Client: The target is the lysozyme inhibitor LprI N-terminal domain-containing protein from Polynucleobacter.

Target sequence: MKKQLLAAILTTMGMVGLTYSQNAMFQATPEPTVRQQISETQKQFANCINQTKKSDEAKVVNNELFEIVPKSDHKMNLFTTENKITDEEARALTAYLASTNQCRAISSHFPVPELAGIYQNFYSQVDVVYENLLSRKISIGEANKEKYELMQTAQSQWINYESTHKIN

Starting minibinder: MEELLKKIKEAIEKVYEFLGGATKDVFAKLVDKISKGEEITDDDVFKSQQHVKFWLILENDEELIKELKELEKLLDELEELMQ

Structure prediction before any mutation:
């Protein structure tokens, strides 16, 4: 405990019994903090998603459908295009989304229900965007803008939670 | 430590204009503290790591992901040095 370590700092006279070996004084394996559990879950989540991005289908999605960082030499900006999704692009998106579905389940492992809820709400809402894109109700550009707005909302929800709760 | 903090600032600057408001605010505070030589806390690093992970999980943009992975590596190095 940091306060017991502070006591060791200010009350050095009592450190024999309190200074057991560092690895044995109170517990052999400390339980992970909430911060550590969040970080581990996010690491597993990000690693899972990263593997899905290696497929040919994911490359089609990245090159032709969803791009936030416009490249200066692109003839078409995917964020602003009025083009509708093609059949080939729709097949790639559908396959890519299927591959990411198992990764989405990792969000339920967060120790903070509000954080799990932020990701789950994002996926529920972005799936409507994907459905509208696949049905040609919206353009590729509209889908990019709507997805970006949902990402901003999710990040704002996280900051709002952090501003009203201490995560230890 | 100073060289690592400089690399973190530079890595943030590469992605900053492409990030949304909440992430921008977190990273701007970290950059400001680095620039002023203020002590970087565990909370500063944790919040920055969380926002990097949000983008890495939710975003498909290959160029943005590349830069965020570099920032992730640097933040992990900073966390390790601070323990």

Consultant: The structures and binding effects discussed here are all computed predictions, not experimental measurements.

Client: What do L19P and E59T do in the first round?

Consultant: They give a better predicted binder, which becomes the current lead. At the end of binder helix 1, L19 only grazes target Y148, whereas P19 forms a backbone hydrogen bond to target Q152. In a binder loop, T59 keeps the glutamate's contact with target I68 and its backbone bond to target K53. Some contacts disappear, including binder N60's hydrogen bond to target K147. Neither mutation can be credited alone.

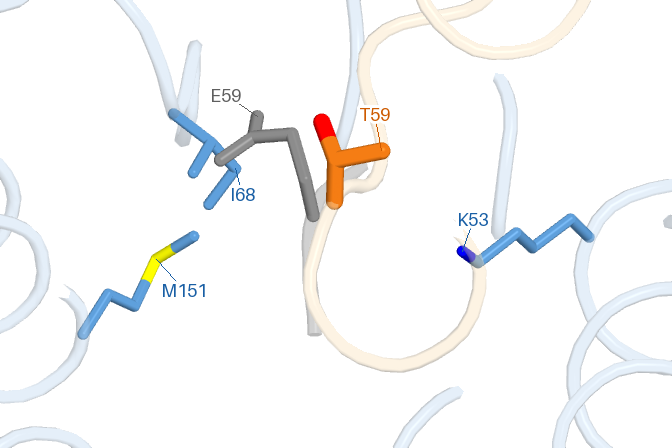
E59T, with the old side chain in gray, the new one in orange, and target K53, I68 and M151 in blue. Throughout, dashed lines are the polar contacts of just the one model drawn; the text follows the consensus of the predictions, so the two can differ.

Client: What about L58Y in helix 3?

Consultant: That is a much poorer predicted binder. L58 nestles against target Y119, F122 and M151, while tyrosine lies against K147 and M151 and gives up the aromatic partners. This hydrophobic patch probably suits a compact aliphatic side chain better than a long ring with a polar tip.

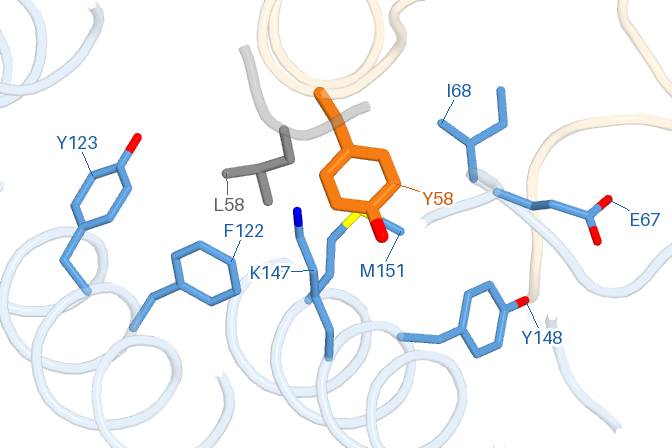
L58Y among target residues including F122, Y123, K147 and M151.

Client: And F18V together with K47R?

Consultant: Predicted binding is about the same, so the current lead stands. In binder helix 1, F18 rests on target V69, whereas valine just brushes I68 and Y148. In helix 3, arginine turns K47's contact with target E162 into a salt bridge. A loss and a gain may cancel, or both may matter little.

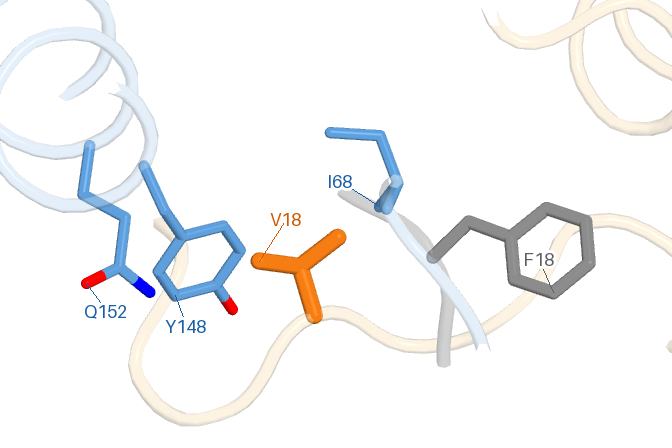
F18V near target I68, Y148 and Q152, with the old binder laid onto the new pose.

Client: How does L56Y fare?

Consultant: It makes a poorer predicted binder. This helix 3 position keeps its backbone hydrogen bond to target K53, and the ring adds contact with target A46. The contacts do not explain the decline.

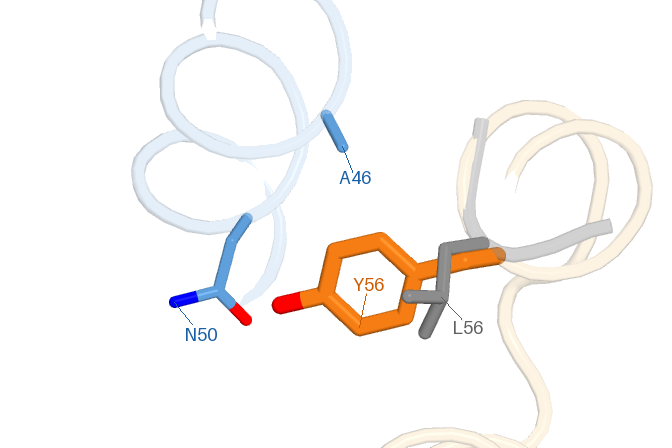
L56Y beside target A46 and N50.

Client: What happens with H51G?

Consultant: The variant is a poorer predicted binder than the current lead. H51, in binder helix 3, leans on target W158 and I159, and glycine has no side chain to fill that space. Binder F46 also loses target I167, although binder W55 gains a hydrogen bond to target Q155. Lost packing and glycine's tendency to loosen helices could both contribute.

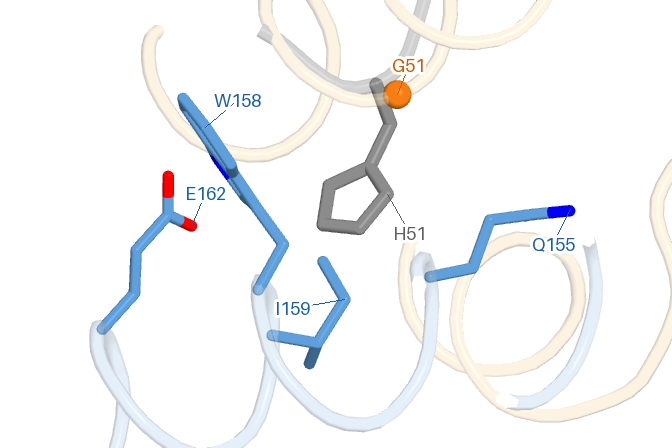
H51G with target Q155, W158, I159 and E162.

Client: What does D25P do in helix 2?

Consultant: It yields a better predicted binder and joins L19P and E59T in the current lead. D25 has no stable target contact, and proline only skims target Q155. Elsewhere, binder V26, Q50 and H51 gain contact with target Q155, I38 and E162, respectively, while binder A22 loses packing and P19 loses its bond to target Q152. The benefit may be indirect, with proline adjusting how helix 2 sits.

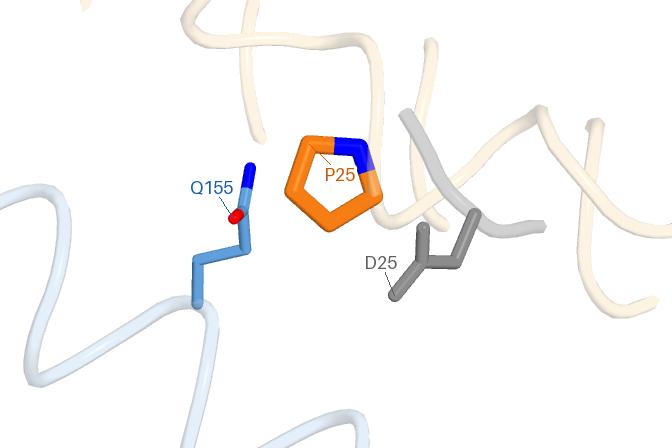
D25P next to target Q155.

Client: And F46M?

Consultant: The result is a far poorer predicted binder. F46, in binder helix 3, sits against target R35, I38 and I167. With methionine the complex cannot be placed reliably, so there are no new contacts to interpret. A flexible chain may be a weak substitute for the broad, rigid ring.

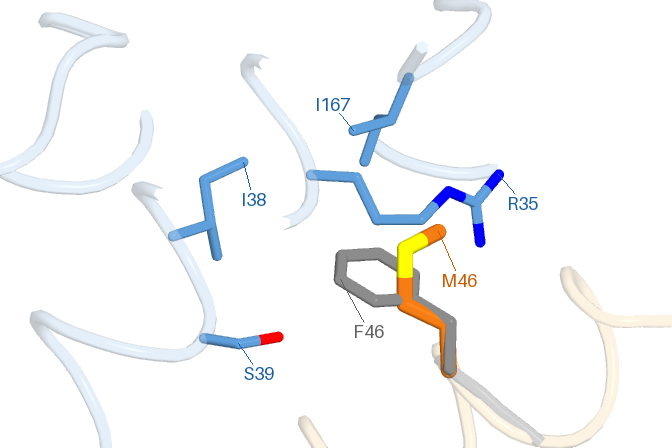
F46M laid onto the earlier design's pose, with target R35, I38, S39 and I167.

Client: How does the round with I57W turn out?

Consultant: It produces a much poorer predicted binder. I57, in binder helix 3, fits against target F45, A46 and Y119. Tryptophan leaves A46, reaches F122 and Y123, and hydrogen-bonds to Y123. Along the same helix, however, binder Q50, H51 and F54 lose target I38, E162 and Y119, respectively. The large ring seems to make its contacts at its neighbours' expense.

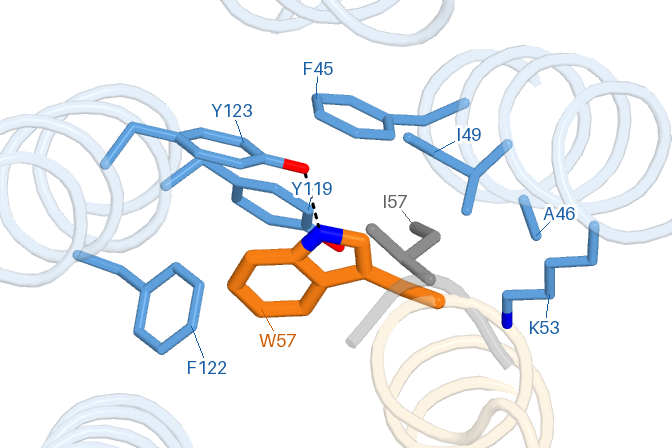
I57W among target residues including F45, A46, Y119, F122 and Y123.

Client: What about F54S with E62D?

Consultant: Together they make a far poorer predicted binder, and the pose moves. In binder helix 3, F54 lies among target Y119, A154, Q155 and W158, while serine hardly reaches Q42. In helix 4, E62 touches target N62 and makes a backbone hydrogen bond to it, but aspartate holds no lasting contact. Removing the central aromatic ring is a plausible cause, though this round cannot separate the mutations.

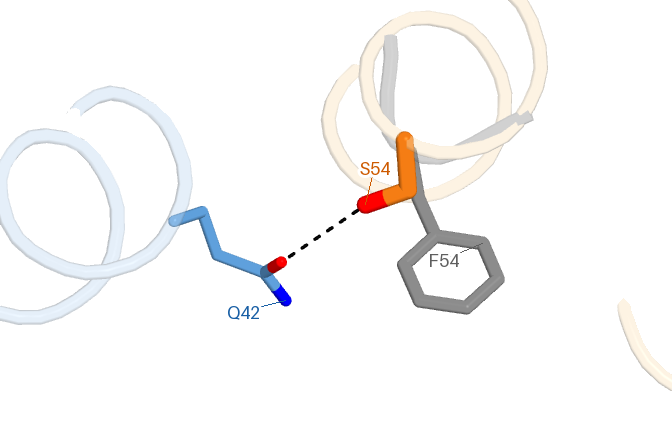
F54S near target Q42, with the old binder laid onto the new pose.

Client: And T59D?

Consultant: It is an essentially equivalent predicted binder, and the current lead keeps T59. Both loop residues form the backbone hydrogen bond to target K53, as glutamate does in the starting design. That suggests the main chain matters more here than the side chain.

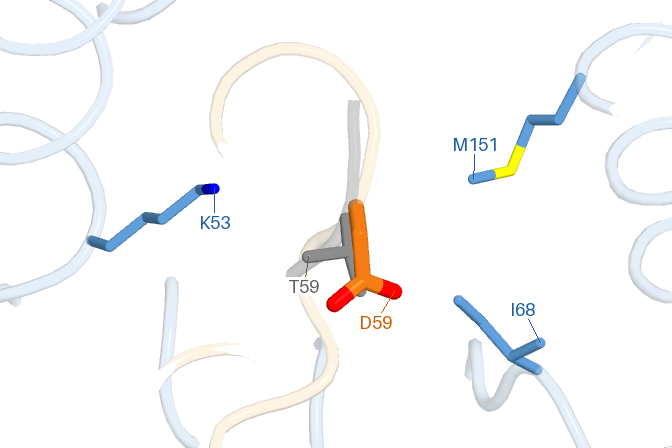
T59D with target K53, I68 and M151.

Client: What does L56Y do now that the current lead carries P25?

Consultant: It again gives a poorer predicted binder. Tyrosine retains leucine's backbone bond to target K53, touches target A46 and N50, and hydrogen-bonds to N50. These contacts leave the result unexplained, and they show that an added hydrogen bond need not improve a design.

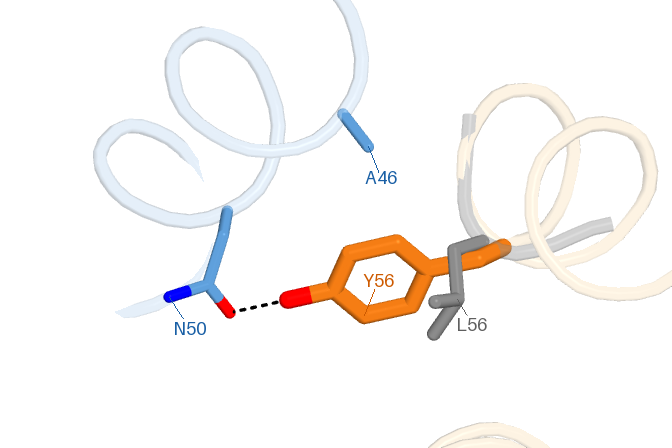
L56Y alongside target A46 and N50.

Client: How about P25L plus D61L?

Consultant: That pair is a much poorer predicted binder, with a shifted pose. In binder helix 2, L25 lacks proline's light touch on target Q155. In the loop before helix 4, D61's salt bridge to target K71 disappears, and leucine finds no steady partner. Binder N60 also loses its hydrogen bond to the backbone of target F66. The lost charge pair, the lost proline or both could be responsible.

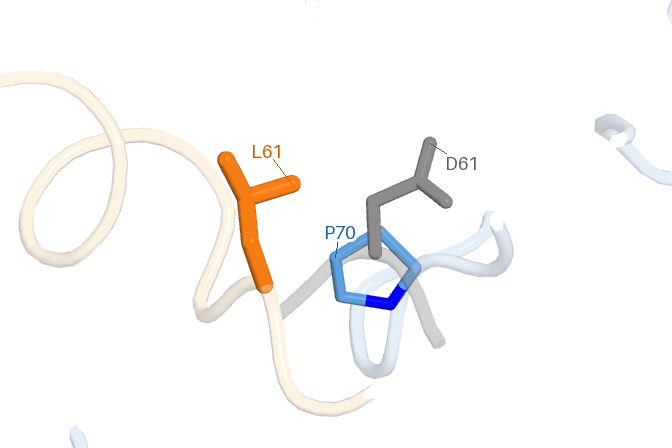
D61L near target P70, with the old binder laid onto the new pose.

Client: What comes of I57H?

Consultant: A far poorer predicted binder results. Histidine keeps target F45 and Y119, loses A46, and adds I49 and Y123, with a hydrogen bond to the latter. As with tryptophan, binder Q50 and H51 lose target I38 and E162. Since histidine is much smaller, bulk alone is an unlikely explanation. The site appears to prefer a branched aliphatic shape to a flat ring bearing a polar group.

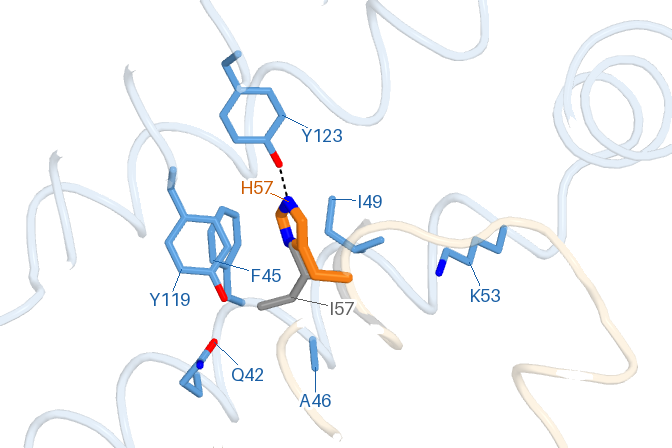
I57H among target residues including F45, A46, I49, Y119 and Y123.

Client: And P19S?

Consultant: This is a better predicted binder and becomes the current lead. At the end of binder helix 1, proline's contact with target V69 gives way to a backbone hydrogen bond between S19 and target Y148. Binder E63 also gains a salt bridge to target K71. Serine may free the backbone to approach Y148 in a way that neither proline nor the starting leucine favors.

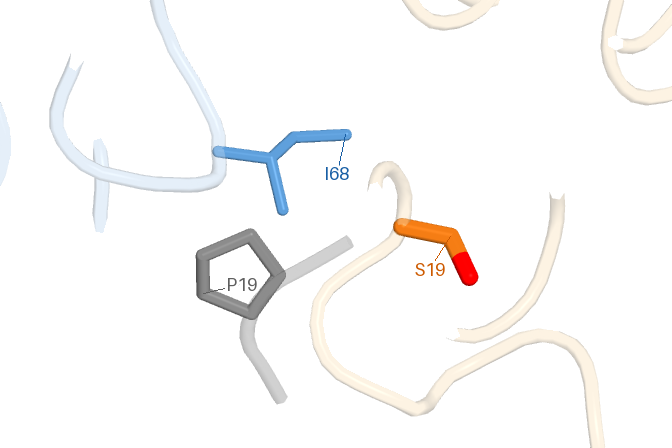
P19S near target I68, with the old binder laid onto the new pose.

Client: What do F46L and H51Y do together?

Consultant: They give a much poorer predicted binder. In helix 3 of the current lead, F46 meets target R35, I38 and I167, while H51 touches target W158 and hydrogen-bonds to E162. The variant has no dependable modelled arrangement, so its contacts are unknown. The resemblance to F46M suggests that losing the ring at 46 matters, but H51Y may contribute too.

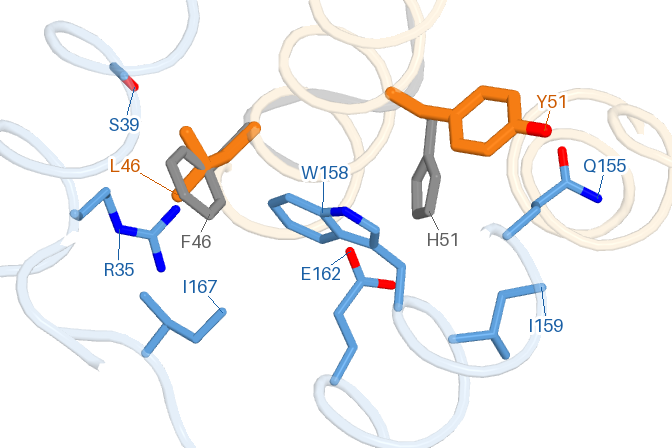
H51Y and F46L laid onto the earlier design's pose, with target residues including R35, W158, E162 and I167.

Client: Which design is best overall?

Consultant: The one carrying L19S, D25P and E59T relative to the start. It is a far better predicted binder than the starting design, and its interface is modelled with confidence.

Its sequence is: MEELLKKIKEAIEKVYEFSGGATKPVFAKLVDKISKGEEITDDDVFKSQQHVKFWLILTNDEELIKELKELEKLLDELEELMQ

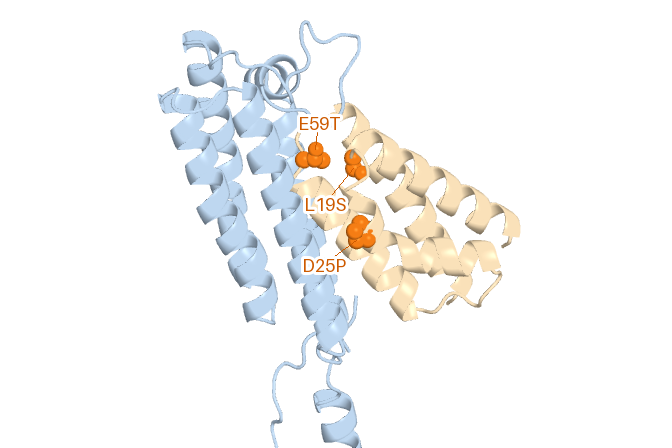
The whole final complex, with the target in pale blue, the binder in pale orange, and the side chains changed by L19S, D25P and E59T as orange spheres.

Client: So what does this target want from a binder?

Consultant: The predictions favor a closely fitted, largely hydrophobic face on binder helix 3. That means an aromatic F46 against target R35, I38 and I167, and aliphatic I57 and L58 against the target patch of F45, A46, Y119, F122 and M151. They also favor keeping binder H51 beside target W158 and E162, and probably binder F54 against target Y119 and W158, though F54 changes only in a pair.

Around that face, they favor serine at binder position 19, with its backbone bond to target Y148, and proline at 25. The acidic binder residues D61 and E63 pair with target K71, although their separate contributions are untested. Binder position 59 accepts threonine or aspartate.

They argue against methionine at binder position 46, glycine at 51, tyrosine at 56 or 58, and tryptophan or histidine at 57. Those rings at 56 to 58 all find new target contacts, yet each gives a poorer predicted binder, so preserving the fit of the whole helix appears to matter more than adding contacts at one residue.